How do you grip a surface made mostly of loops? This site on the acyl-coenzyme A thioesterase THEM4 mixes greasy leucines and prolines with charged side chains and exposed backbone. A binder has to cover the oily parts without stranding polar groups away from water.

The target: MNEGLADLSGLDQVRELLAKGLQPPFGEKLAISLIEADYGHAVFEGMPDASAYNPMGTVHGGYIATMLDSACAVATHTGLKPGFAYTTLELKVSFLRPLTERSGVVRAVGRLVSIGGRAAFAEATVHDGDGRLSATATSTLLIFQPR

The starting minibinder, 70 residues long: ERTELFVQRYSNKKGDESLIFRSSNGKVTVDVFGDKVTIYLDDGTKLVYKKDDPKAAEAIEKEVKKLLKQ

Here is the predicted structure of the unmutated complex.
Amino acid sequence: MNEGLADLSGLDQVRELLAKGLQPPFGEKLAISLIEADYGHAVFEGMPDASAYNPMGTVHGGYIATMLDSACAVATHTGLKPGFAYTTLELKVSFLRPLTERSGVVRAVGRLVSIGGRAAFAEATVHDGDGRLSATATSTLLIFQPR
Amino acid sequence: ERTELFVQRYSNKKGDESLIFRSSNGKVTVDVFGDKVTIYLDDGTKLVYKKDDPKAAEAIEKEVKKLLKQ
């Protein structure tokens, strides 16, 4: 690699991170991985087991929310101009179907709805291993250049 | 008035890392892959060290401190 990540557009940064096998920090703790990205698009996968459960025996809403948040965030990341950053201001999640360790590979797909100079809006869905929709989210992100 | 430092970090289980440091004064990227540390300076200069070379940590500290000045 001949250039540092800081010099790249958000899309090229994410592409280089995937090519190098590098992942966002929080995903390792939860065994959630970015597996695909393109402009305005990101896919995360995870395979939660009982260690990710709430006391009622299903995958914790926080685990699912993390996948949705990450998908929205990386979809937004791919839309950034060089030198810009982002942070989540709002995440709203609708939980539609429970997940368990028998649900197979859980897949979160994020898309960038719009991005301007100061704000971005993204959406994401989570499906189980059978392709059933299990959760949705909307997110608002602040777009800024570090000062 | 303070200069704020923005830091991004990415890693894998093998211990490879990429860190981006950014402020109003500039940017620095630090890549740690295998036994090498590569520092990309704001002006496009690239510095390369062995991972265990104490000069690597010194160079990173020096360049990050520049980002915090003014």

Nothing here is measured: all structures and effects on binding are computed predictions. Each mutant is built from, and compared with, the best design so far, called the reference.

The first mutant changes Tyr10 to Phe and Ser24 to Asp. The predicted effect is neutral, so the reference stays. On the binder's first strand, Phe10 keeps tyrosine's contacts with target Leu17, Gln23 and Pro24 and adds Leu22, suggesting the hydroxyl is dispensable. Loop residue 24 rests against target Arg147 either way.

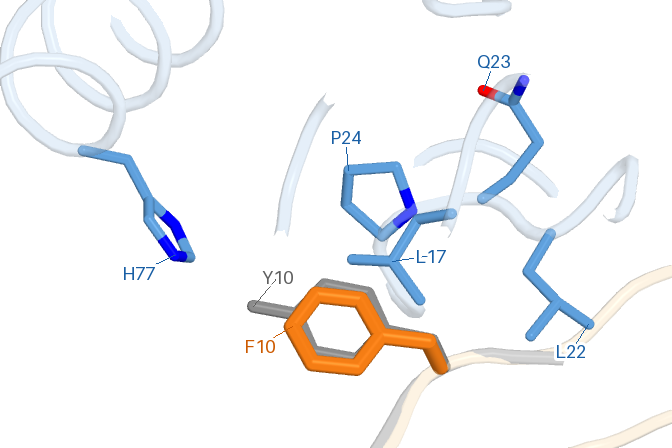
Tyr10 to Phe, with the old side chain gray, the new one orange, and target residues including Leu17, Leu22 and Pro24 blue. Dashes in these pictures mark polar contacts in a single prediction; some don't hold up in repeat predictions, and the text doesn't count them.

Changing Ser23 to Trp and Phe33 to Trp has a negative predicted effect. Ser23 only grazes target Arg147, while Phe33, on the third strand, lies against target Lys20 and Leu22. The mutant cannot be placed reliably, so excess bulk is only a guess.

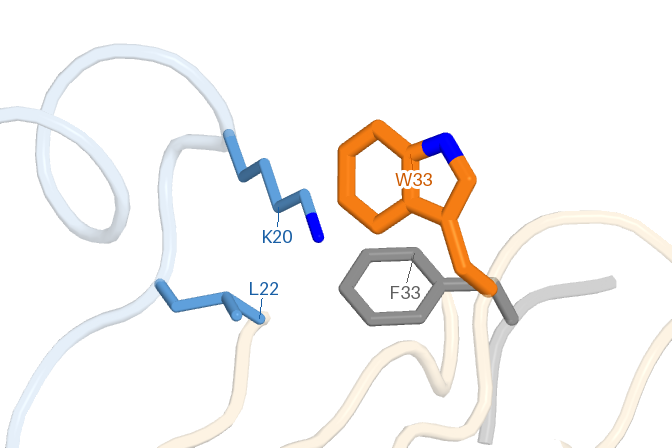
Phe33 to Trp, beside target Lys20 and Leu22.

Next come Lys27 to His and Thr29 to Glu, both on the third strand. The predicted effect is positive, and both are kept. His27 trades a salt bridge to target Asp7 for a hydrogen bond, and binder Asp31 loses its salt bridge to target Lys20. Where Thr29 hydrogen-bonds to the backbone of target Ala6, Glu29 reaches that of Leu5 too. A carboxylate suits exposed backbone NH groups, which may outweigh the losses.

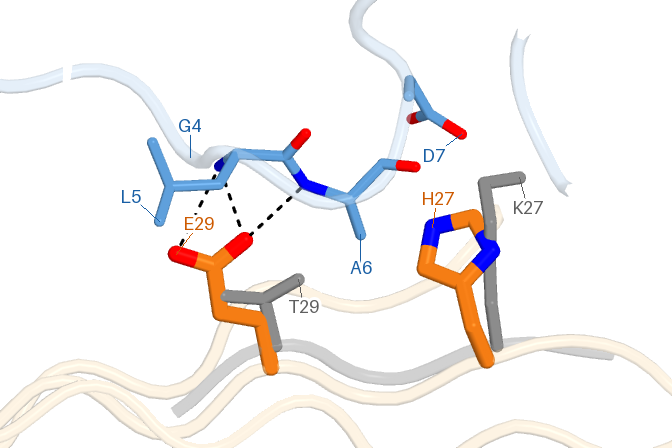
Thr29 to Glu and Lys27 to His, with target Gly4 through Asp7.

With Asp16 to Lys and Glu29 to Lys, the predicted effect is strongly negative. Asp16, on the second strand, merely brushes target Leu22. No dependable pose emerges, but lysine cannot accept hydrogen bonds as Glu29 does, a plausible cost.

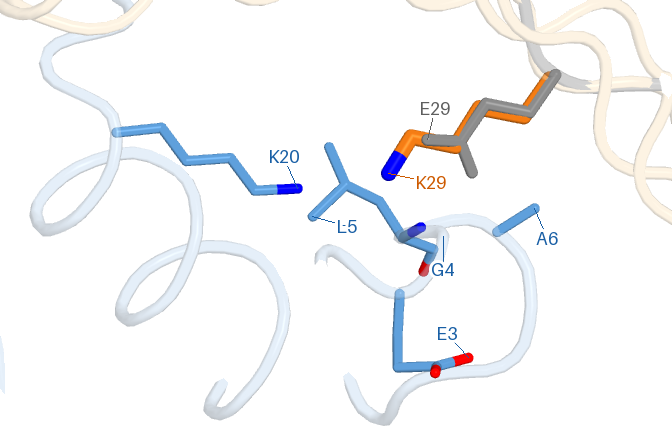
Glu29 to Lys, overlaid on the reference pose near target Gly4, Leu5 and Ala6.

Asn12 to Asp with Asp16 to Ala also has a large negative predicted effect. Both original residues sit at the fringe, near target Leu22, and the mutant's placement is uncertain. Such faint contacts do not explain the drop.

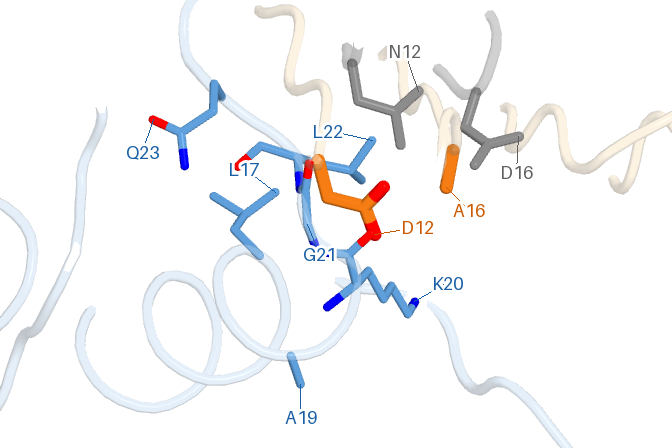
Asn12 to Asp and Asp16 to Ala, overlaid on the reference pose near target Lys20, Gly21 and Leu22.

Pairing Ser11 to Trp with Phe33 to Glu is strongly negative in the prediction. In the reference, Ser11 bonds backbone to backbone with target Gln23, and Phe33 covers target Lys20 and Leu22. The mutant has no trustworthy pose; tryptophan might disturb the pairing, or glutamate might suit the leucine poorly.

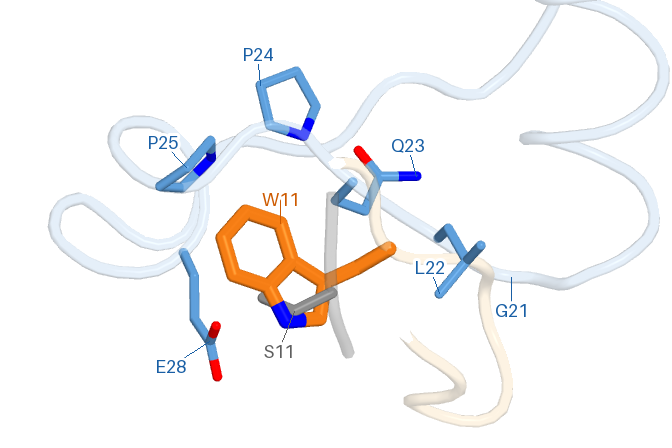
Ser11 to Trp, overlaid on the reference pose near target Leu22, Gln23 and Pro24.

Another mutant combines Phe6 to Met, Glu29 to Thr and Glu63 to His, for a negative predicted effect. On the first strand, Met6 keeps target Pro146 but exchanges Phe144 for Ala85. Thr29 loses glutamate's backbone hydrogen bonds, although binder Asp31 regains its salt bridge. Helix position 63 has no lasting target contact, so the other two mutations are likelier causes.

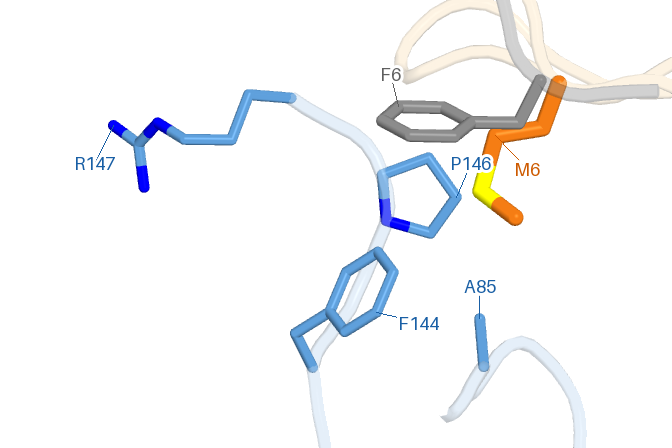
Phe6 to Met, among target Ala85, Phe144 and Pro146.

For Phe6 to Leu with Asp42 to Ser, the predicted effect is strongly positive, making this the reference. Leu6 meets target Phe144 and Pro146 just as the ring does. Ser42 removes a negative loop charge near target Asp7, plausibly easing repulsion, though the two contributions cannot be separated. Elsewhere, binder Glu4 gains a hydrogen bond to the backbone of target Arg147, while binder His27 loses its bond to Asp7.

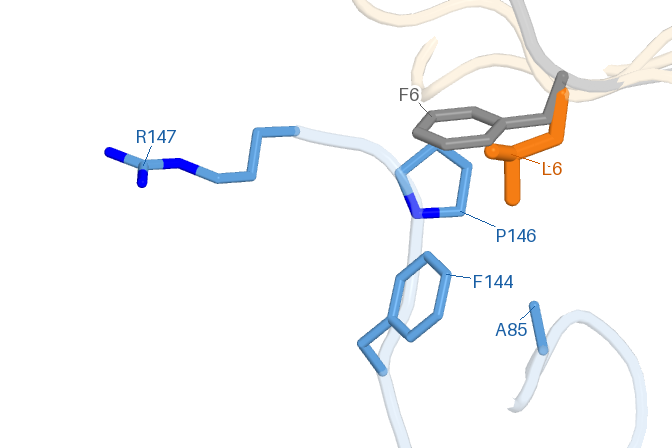
Phe6 to Leu, beside target Phe144 and Pro146.

Ser18 to Val, Tyr40 to Phe and Gln70 to Asn together have a positive predicted effect, and all carry forward. On the second strand, Val18 settles against target Leu22, which serine hardly reaches. On the fourth, Phe40 keeps target Glu3 and Gly4 and adds Asn2. Closer packing is a reasonable explanation, since residue 70 makes no steady contact.

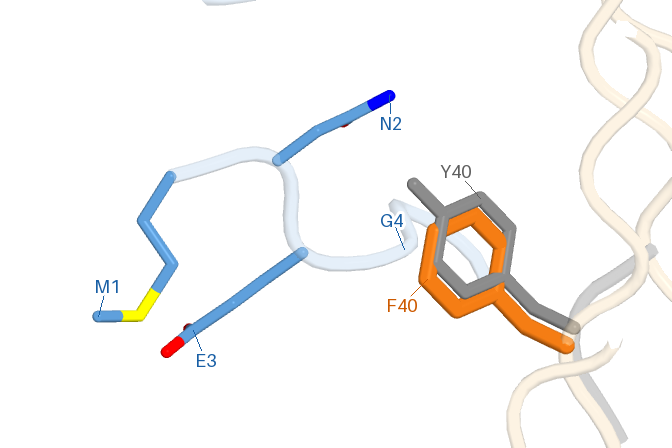
Tyr40 to Phe, with target Met1 through Gly4.

The predicted effect of Arg22 to Tyr with Glu29 to Leu is negative. On the second strand, Tyr22 preserves arginine's hydrogen bond to target Ala6 and adds one to Gln13, but leaves Gly83 and Pro146. Leu29 still touches target Leu5, yet its side chain cannot hydrogen-bond. New packing elsewhere apparently fails to compensate.

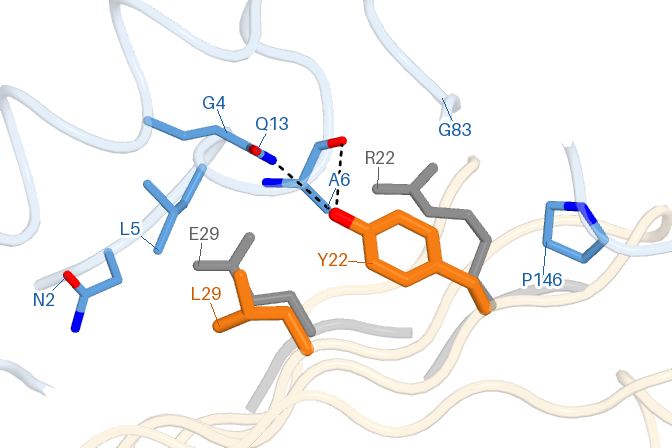
Arg22 to Tyr and Glu29 to Leu, with target Leu5, Ala6, Gln13 and Pro146.

Arg9 to Trp with Arg22 to Ile comes out neutral in the prediction, and neither is kept. First-strand Trp9 leans on target Pro25, which arginine only skims, while Ile22 gives up the bond to target Ala6 and most of its packing. Gain and loss may cancel.

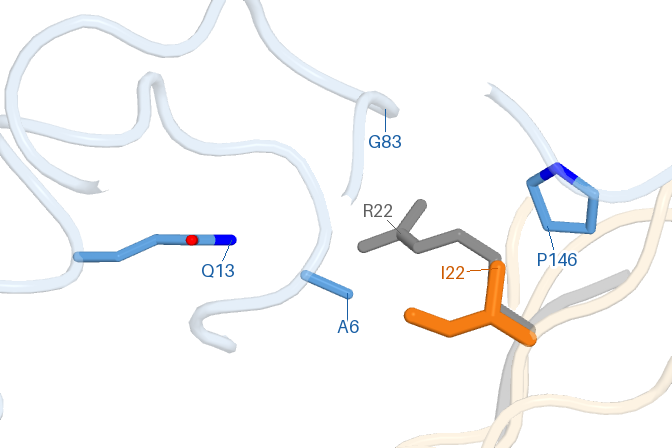
Arg22 to Ile, near target Ala6, Gly83 and Pro146.

Combining Asp16 to Trp, Glu29 to Tyr and Phe40 to Tyr gives a large negative predicted effect. Trp16 gains target Lys20 and Leu22, but binder Phe33 loses that leucine. Tyr29 retains packing without the backbone hydrogen bonds, and Tyr40 holds only target Asn2. Aromatic bulk seems a poor substitute for the lost contacts.

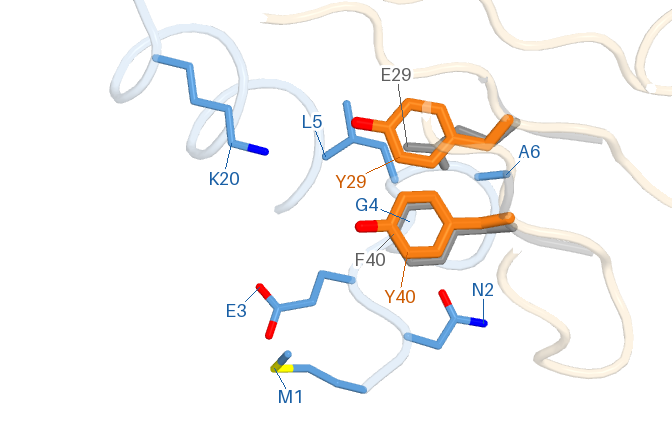
Glu29 to Tyr and Phe40 to Tyr, along target Met1 through Ala6.

With Thr3 to Lys and Arg22 to Gln, the predicted effect is positive, and both join the reference. Loop residue 3 stays at the edge of target Arg147. Gln22 keeps target Pro146 and hydrogen-bonds to the backbone of Gly83 instead of Ala6, while binder Tyr10 picks up target Leu22. This rearrangement may help, though neither mutation is tested alone.

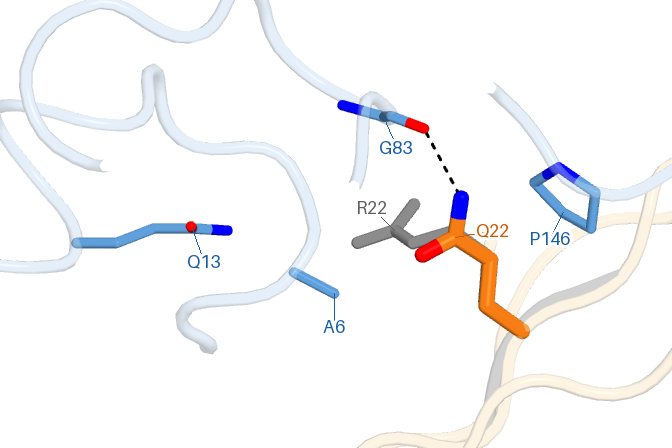
Arg22 to Gln, near target Ala6, Gly83 and Pro146.

Tyr10 to Arg plus Glu29 to Ala has a sharply negative predicted effect. The mutant's pose is unresolved, but it removes both the ring lying on target Leu17, Leu22, Gln23 and Pro24 and the carboxylate holding the target's backbone. Either loss could matter.

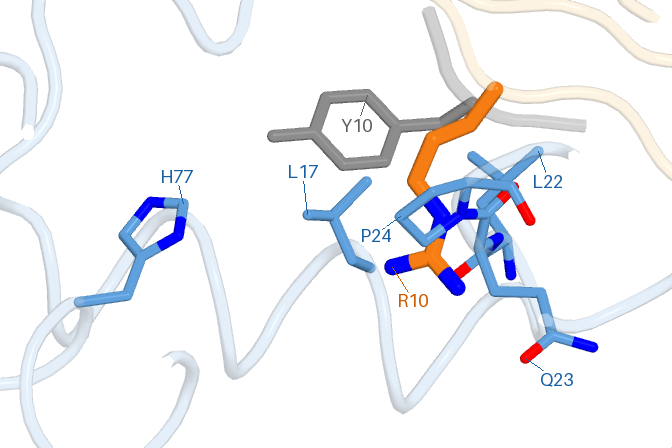
Tyr10 to Arg, overlaid on the reference pose near target Leu17, Leu22 and Pro24.

For Tyr10 to Ile with Glu29 to Phe, the prediction is again strongly negative, with no reliable placement. Hydrophobic side chains alone appear insufficient: isoleucine lacks the ring's reach, and phenylalanine cannot make glutamate's hydrogen bonds.

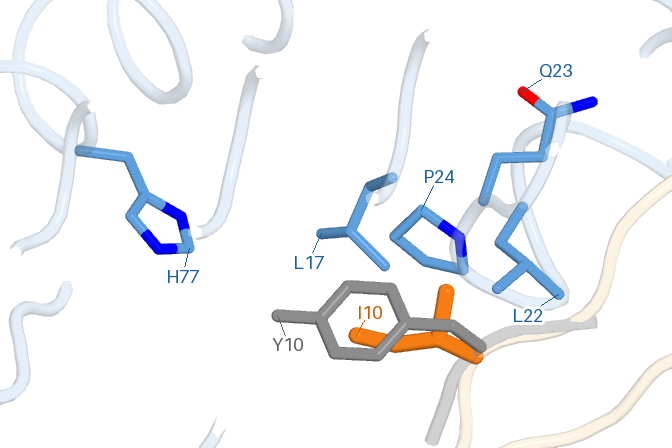
Tyr10 to Ile, overlaid on the reference pose near target Leu17, Gln23 and Pro24.

Changing Glu17 to Gly and Glu29 to Thr yields a negative predicted effect. Residue 17 scarcely meets target Leu22 in either form, though glycine may loosen the second strand. The shorter Thr29 loses the hydrogen bonds to target Leu5 and Ala6, and extra packing from binder Val18, Ile20 and Gln22 seemingly cannot make up the difference.

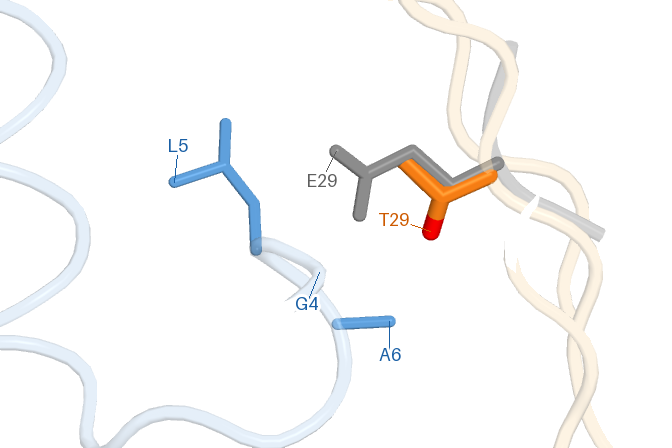
Glu29 to Thr, beside target Gly4, Leu5 and Ala6.

The best design overall carries Lys3, Leu6, Val18, Gln22, His27, Glu29, Phe40, Ser42 and Asn70. Their combined predicted effect relative to the start is strongly positive, and the interface is modelled with confidence.

Its sequence: ERKELLVQRYSNKKGDEVLIFQSSNGHVEVDVFGDKVTIFLSDGTKLVYKKDDPKAAEAIEKEVKKLLKN

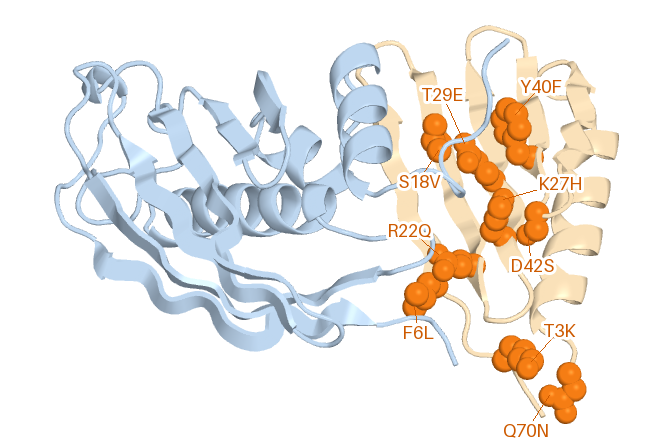
The final complex, with the target pale blue, the binder pale orange, and side chains that differ from the start as orange spheres.

What does THEM4 want from a binder? The predictions favor hydrogen bonds to its loop backbone, surrounded by nonpolar packing. The clearest pattern is glutamate at binder position 29, facing target Leu5 and Ala6. Every mutant replacing it fares worse, although each carries other mutations too. Binder Glu4, Ser11, Asn12 and Gln22 also bond to target backbone, with position 22 appearing more forgiving than 29.

For packing, the favored binder has an aromatic ring at 10 against target Leu17 and Pro24, leucine at 6 against target Phe144 and Pro146, phenylalanine at 33 over target Lys20 and Leu22, and phenylalanine at 40 along the target's N-terminus. The predictions suggest avoiding negative charge near target Asp7, and above all avoiding trading the hydrogen bonds of binder Glu29 for greasy bulk.